Client: Which surface of the target does the binder cover?

Consultant: It covers the N-terminal strand, a neighboring patch of aromatic and charged side chains, and a helix and loop toward the C-terminus. The target is an AraC-type arabinose-binding/dimerisation domain-containing protein from Enterococcus. Every structure and every effect on binding here is computed, not measured.

Client: Here is the target sequence: MPSYCQIISSALPLSLESIGNDWIQKTIERPNGYPLYHWVQTTSGEGEILIEGQTITLSEGQGILIPPHMPHSYKSIDSWHTCFATFNGTIQERIPKILGTDQWVLGENTTKFSYTQWIEETLEKYESHQINSLTTSKDVYSFLQQLSFGNVRTPMKIA

And here is the starting design, an 86-residue minibinder: MKITIDKEKGTIILEVNGKRFTFIRFNGKLIFKPYDFSDITPDEVRQLGRLARQIPDEKTREEIIELLERSLRRFGADEYIKYLKQ

Computed backbone of the complex, before any changes:
């Protein structure tokens, strides 16, 4: 279950705090949200996100990006394993414009872009000692850009 | 509870109640390999804080405390952050 966490840079447009894969996801309560953007995506099993009075099921391949400070909780339904990333940066007030919403965003892998592969490639850079703050800032922007392509009003519509 | 510092590998390991918390310095950045904090206890958090305060380098000590605080927040244990300082 590879994962890494580091202190976020205050000088870069985007900076990655934590990233992980194949994580055994337990129930977590976050009544005050989390201070950074965070992506969680089901890699196997199934979980639920309770957010904004709604229950959102995350089946295999489905993920959610949750904005800072938005209250939510995770609930493991069936042997829930996830991959995840947390990030922010100096452009944090512009991220809603990039996404086209200030709400949570659903996503899943497509033939054009795989969020799980993005996480796997980034983890490999940590494990091979090739991680670089400038490159990572660019890579997080690419992650956001891909989510903006699928951002629609309905939570179930993903590009 | 136990602290292990390997200056050659740039690793620091905090052990509390059989749980291992590993920090690695790479390219000037301190990288924390997170442990599942969802079942951590207040006493375990106190022990982590006490171990971290044994680290001689002030910058590294401050970074480890910050990484532990952020991890507690990620696992929904914000209220336990005060125990790091006890």

What does R73K, in the binder's second helix, do in the first round?

Consultant: Predicted binding is improved, so this becomes the running best. Arg73 rests against target Tyr34, while lysine keeps the positive charge and reaches target Pro35 too. Binder Arg70 also gains contact with Tyr34, so fuller coverage of that loop may be the reason.

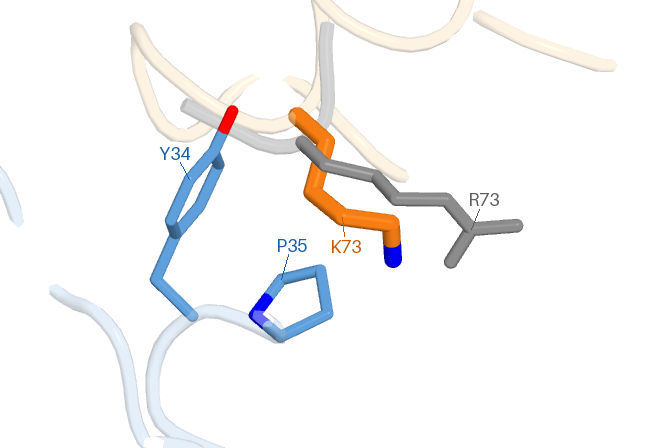
R73K beside target Tyr34 and Pro35, with the old side chain gray, the new one orange and target residues blue. The close-ups each come from a single predicted structure, whose polar contacts are dashed; the description keeps to bonds found in a majority of the models.

Client: What about F32S, in the binder's fourth strand?

Consultant: It scores below the running best and is dropped. Either residue touches target Cys5 and pairs with it through a backbone hydrogen bond, but neighboring binder Ile31 loses target Gln6. Removing the ring may loosen the strand's packing in this particular design.

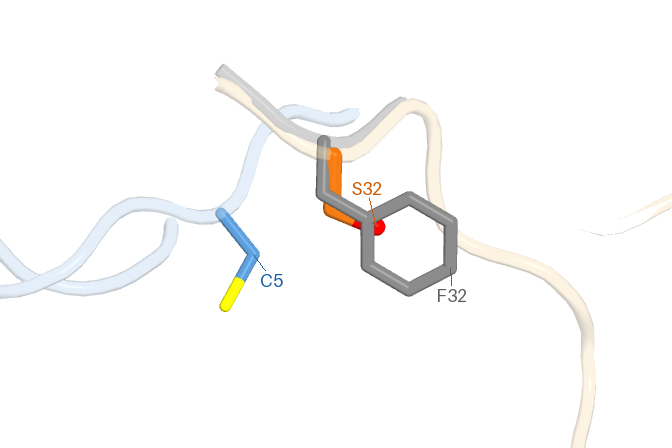
F32S beside target Cys5.

Client: How does L30Q in the fourth strand fare with E63D and R74Y in the second helix?

Consultant: Predicted binding is weaker, and none is kept. Binder Tyr74 reaches target Phe84 and Thr86 but gives up arginine's salt bridge to Glu17 and hydrogen bond to Tyr34. Binder residue 63 shifts from target Ile7 to Ile8, while residue 30 stays peripheral. Binder Phe32 also loses its backbone pairing with target Cys5, a plausible cost that cannot be assigned to one mutation.

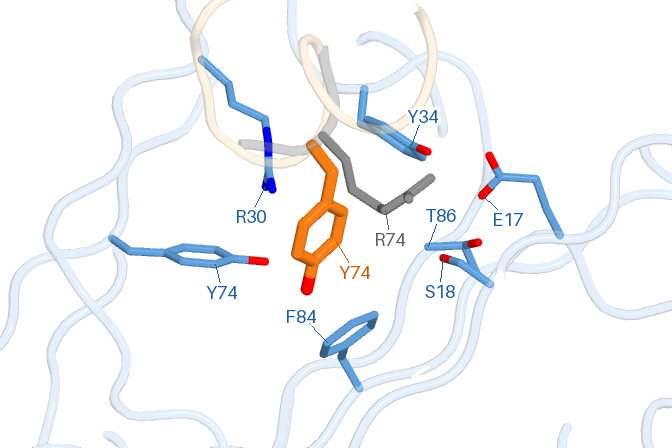
R74Y among target Glu17, Tyr34, Phe84 and Thr86.

Client: And E66M with R74L, both in that helix?

Consultant: Predicted binding is essentially unchanged, so the running best stays. Binder Met66 lies against target Ile7, as glutamate does. Leu74 loses the salt bridge to target Glu17 but keeps the backbone hydrogen bond to Arg30 and gains Phe84. Nonpolar packing may make up for the lost polar contacts.

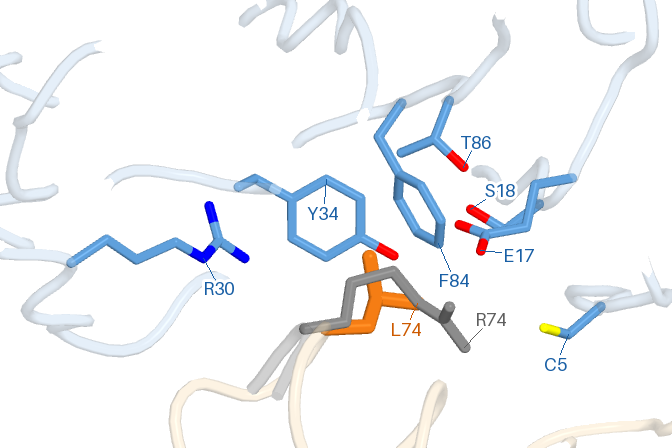
R74L with target Glu17, Arg30, Tyr34 and Phe84.

Client: What happens with F26I in the binder's third strand and Y35D in a loop?

Consultant: The pair scores above the running best and is carried forward. Ile26 retains phenylalanine's contacts with target His129 and Ile131, and residue 35 only grazes the target either way. Elsewhere, binder Lys29 gains a hydrogen bond to the backbone of target Ile7, and the backbone of binder Ser38 gains one to target Lys26, though some packing is lost. The binder may be settling differently, with neither mutation's share isolated.

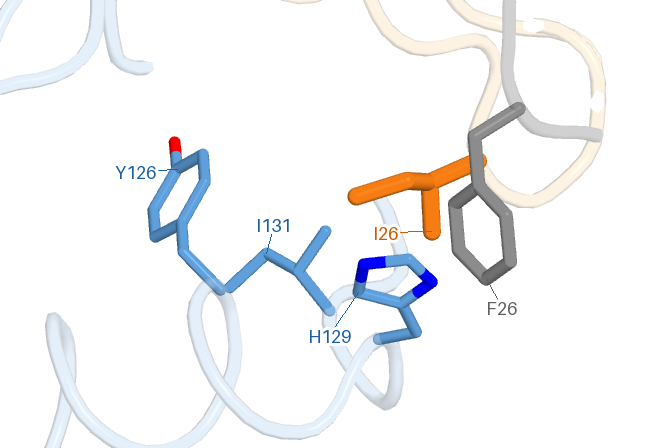
F26I near target Tyr126, His129 and Ile131.

Client: Suppose F32S now comes with the reversal K73R?

Consultant: Predicted binding is stronger, and both join the running best. Binder Ser32 keeps the strand pairing with target Cys5 and replaces phenylalanine's packing with a further hydrogen bond to that backbone. Arg73 rests on target Pro35, whereas Lys73 by now makes little contact. F32S alone is unfavorable in the earlier design, so its effect seems to depend on the surrounding sequence.

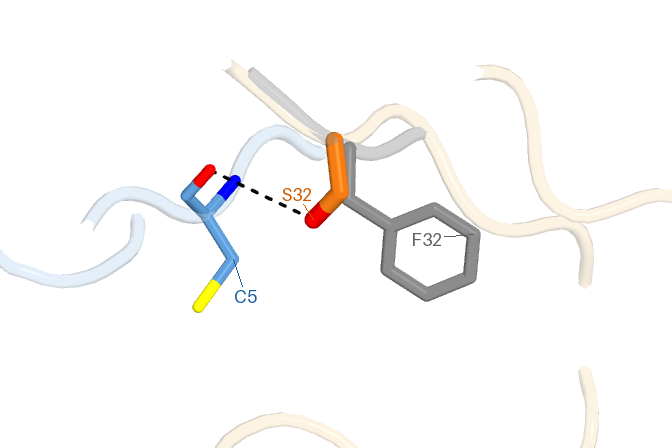
F32S next to target Cys5.

Client: How about K29R and I31D, both in the fourth strand?

Consultant: Predicted binding is sharply reduced, and both are discarded. Binder Ile31 nestles among target Tyr4, Gln6 and Tyr126, while aspartate hardly engages the target. Arg29 touches target Ile7 but loses lysine's hydrogen bond to its backbone, and the binder's second helix slips off Ile7. A charge in that largely aromatic site is probably costly, though either mutation could contribute.

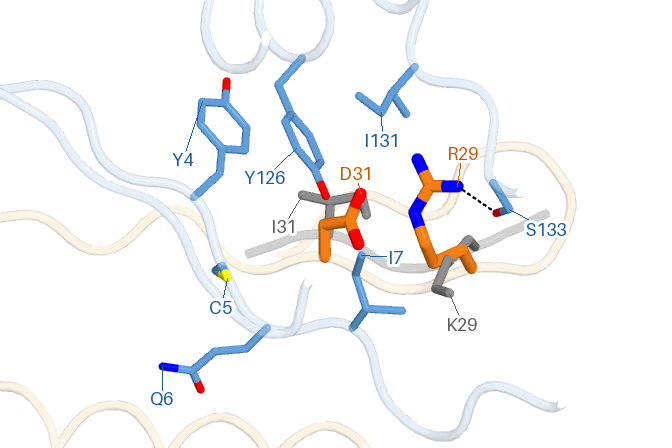
I31D and K29R with target Tyr4, Gln6, Ile7 and Tyr126.

Client: What of I31L, together with S38D in a loop and F75Y in the second helix?

Consultant: This set is expected to hurt and is left behind. Binder Leu31 trades target Tyr4 for Ile131, Tyr75 loses phenylalanine's contact with target Trp23, and Asp38 meets target Lys26. Losing those aromatic partners may outweigh the gains.

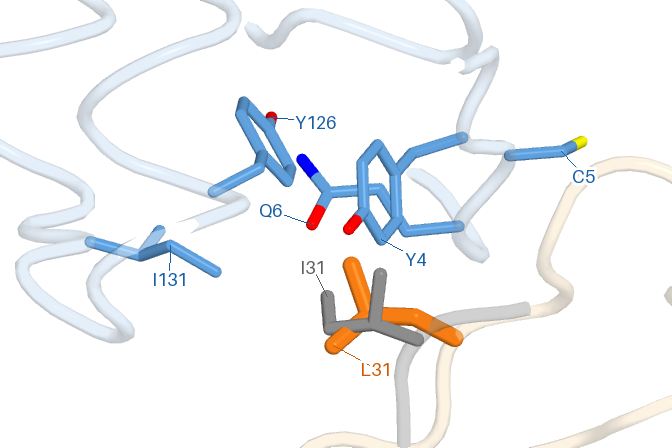
I31L among target Tyr4, Gln6, Tyr126 and Ile131.

Client: And R70Y alone, in the second helix?

Consultant: It scores far below the running best, so binder Arg70 stays. Tyrosine still lies against target Cys5, Ile7 and Glu17, but cannot form the salt bridge with Glu17. With the packing partners preserved, the missing charge pair is the likely cause.

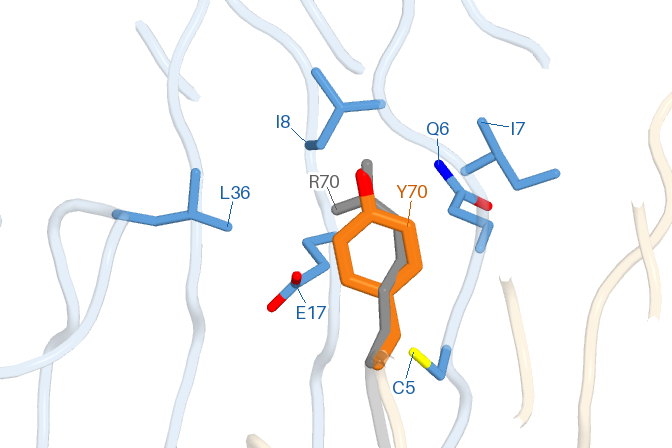
R70Y beside target Cys5, Ile7 and Glu17.

Client: What does a round of S38R, E63D and R74V give?

Consultant: Predicted binding is improved, making this the running best. By now binder Arg74 has no salt bridge and sits near target Arg30, another positive charge. Valine removes that likely repulsion, keeps the backbone hydrogen bond to Arg30, and fits against target Ser18 and Phe84. Binder Arg38 reaches target Met1 and Asp63 stays on Ile7, while binder Ile24 and Ile26 gain target Tyr4 and Tyr126, respectively. The credit belongs to the whole set.

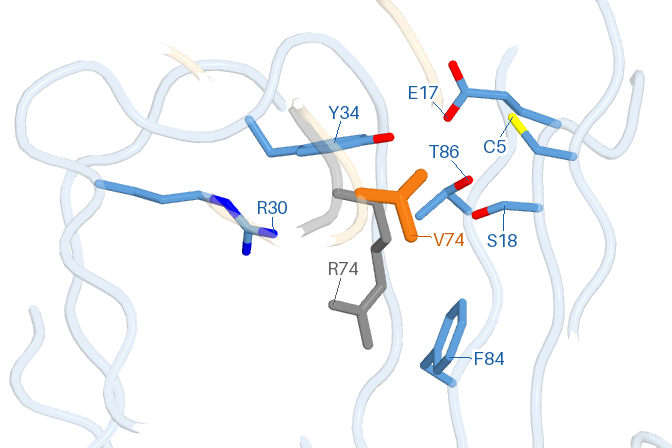
R74V with target Ser18, Arg30 and Phe84.

Client: How do S32I and, in the following loop, P34K fare?

Consultant: Together they score below the running best and are not kept. Ile32 preserves the strand pairing but loses serine's extra hydrogen bond to target Cys5. Lys34 forms hydrogen bonds with target Ser3 but gives up proline's packing against Tyr4 and Cys5. Binder Ile24 and Ile26 also lose their target tyrosines, so the new polar contacts apparently fail to compensate.

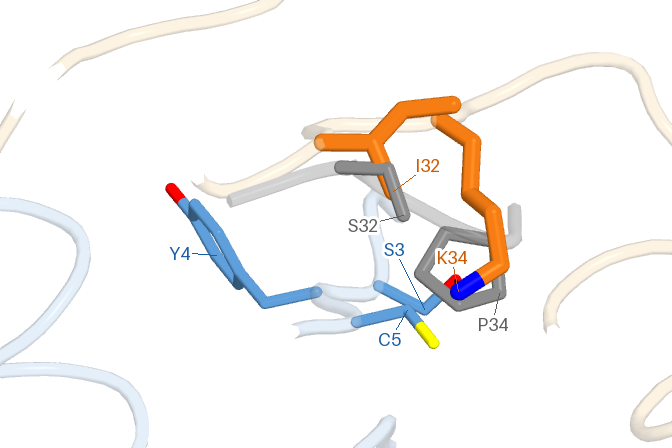
P34K and S32I by target Ser3, Tyr4 and Cys5, with the old binder laid onto the new pose.

Client: What if R70Y is paired with V74R?

Consultant: Predicted binding is much weaker, and the running best stands. Binder Tyr70 again forfeits the salt bridge to target Glu17. Arg74 does not take it over, and instead returns a positive charge to the vicinity of target Arg30. The arginine's placement seems to matter more than its mere presence on the helix.

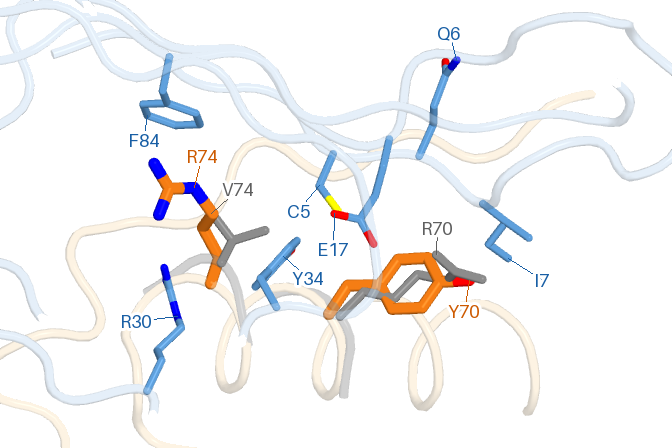
V74R and R70Y with target Ile7, Glu17, Arg30 and Phe84.

Client: And R25Y in the third strand with K33I in a loop?

Consultant: The pair scores about level with the running best and is not adopted. Before and after, binder residue 25 only brushes target His129 and residue 33 skims the region around target Ser3, which may explain the tolerance.

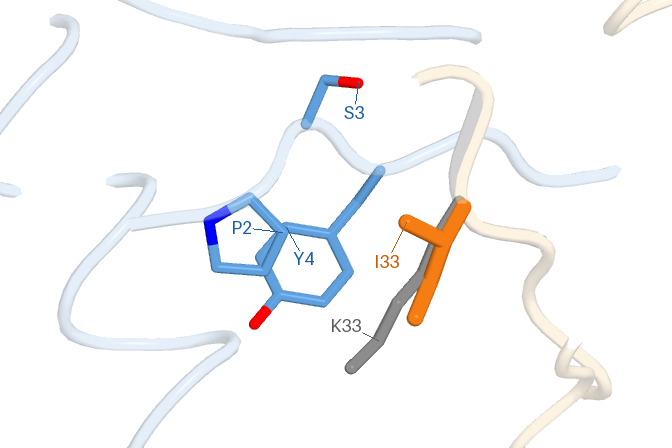
K33I near target Pro2, Ser3 and Tyr4.

Client: What about R25Q with D63S?

Consultant: Predicted binding is about the same, so neither is carried forward. Binder Gln25 remains at the fringe, and Ser63 largely lets go of target Ile7. That contact seems dispensable, perhaps because other binder residues still cover Ile7.

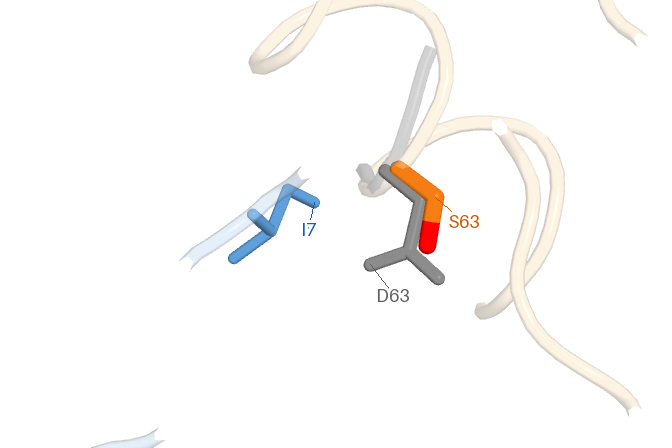
D63S beside target Ile7.

Client: How does S32W do by itself?

Consultant: It is expected to hurt badly, so binder Ser32 stays. Tryptophan keeps the strand pairing with target Cys5 but lacks serine's additional hydrogen bond. Binder Ile24 loses target Tyr4, and Ile26 loses target Tyr126 and Ile131. Phenylalanine is accommodated in earlier designs, but this larger ring may push the neighboring strand away in the present one.

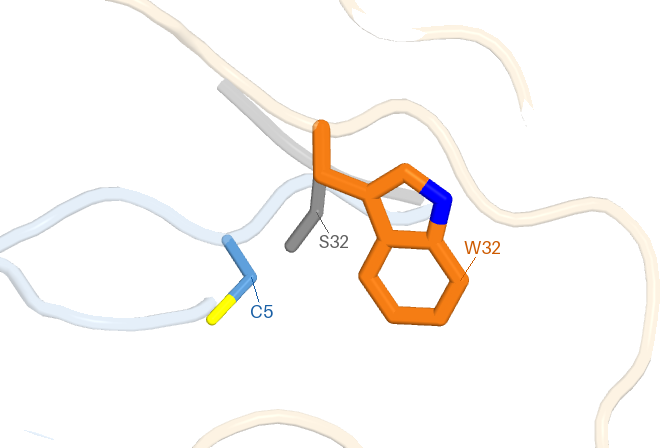
S32W next to target Cys5.

Client: And I24E in the third strand with R73E in the second helix?

Consultant: Predicted binding is reduced, and both are dropped. Binder Glu24 largely loses isoleucine's contact with target Tyr4. Glu73 keeps the packing against target Tyr34 and Pro35 and the backbone hydrogen bond to Arg30. That points toward position 24, although the charge reversal at 73 could also matter.

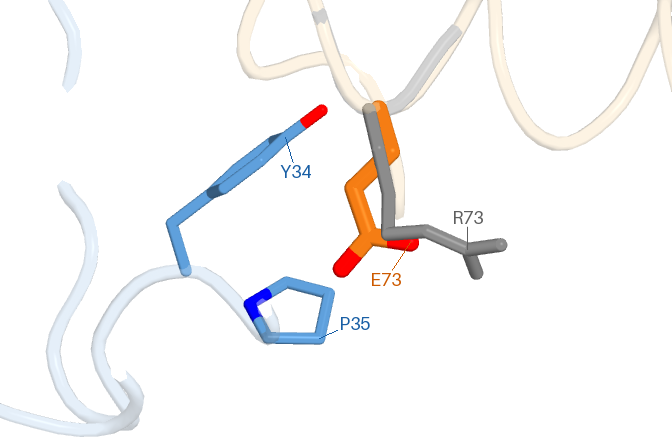
R73E beside target Tyr34 and Pro35.

Client: Which design is best overall?

Consultant: The one from the S38R, E63D and R74V round, which also carries F26I, F32S and Y35D. It scores far above the start, and its interface is predicted with confidence.

Its sequence is: MKITIDKEKGTIILEVNGKRFTFIRINGKLISKPDDFRDITPDEVRQLGRLARQIPDEKTREDIIELLERSLRVFGADEYIKYLKQ

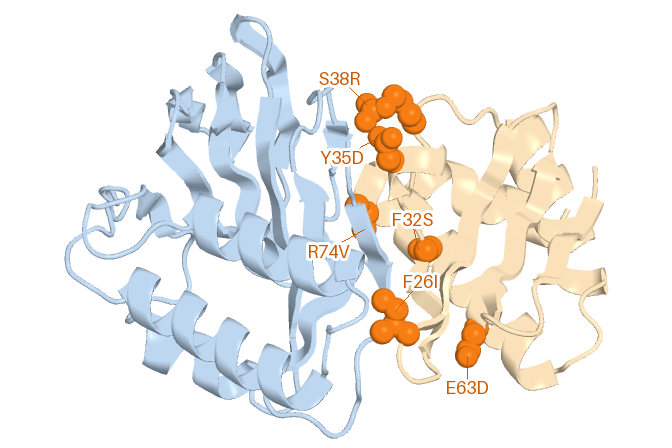
The whole final complex, with the target pale blue, the binder pale orange and side chains that differ from the start as orange spheres.

Client: So what does this target want from a binder?

Consultant: The predictions favor a binder strand paired with the backbone of target Cys5, with a small hydrogen-bonding serine at position 32 in the final setting. Around it they favor nonpolar side chains: binder Ile24, Ile26, Ile31 and Pro34 over target Tyr4, Tyr126 and Ile131. On the binder's helix, the clearest preference is for Arg70 opposite target Glu17. Compact Val74 against target Phe84 and aromatic Phe75 against target Trp23 also appear suitable, though that evidence comes from combined mutations. Binder positions 25, 33 and 63 look tolerant.

The predictions argue against losing the positive charge at binder position 70 or placing tryptophan at 32. Less directly, they discourage acidic residues at 24 and 31, and a positive charge at 74 when it sits beside target Arg30.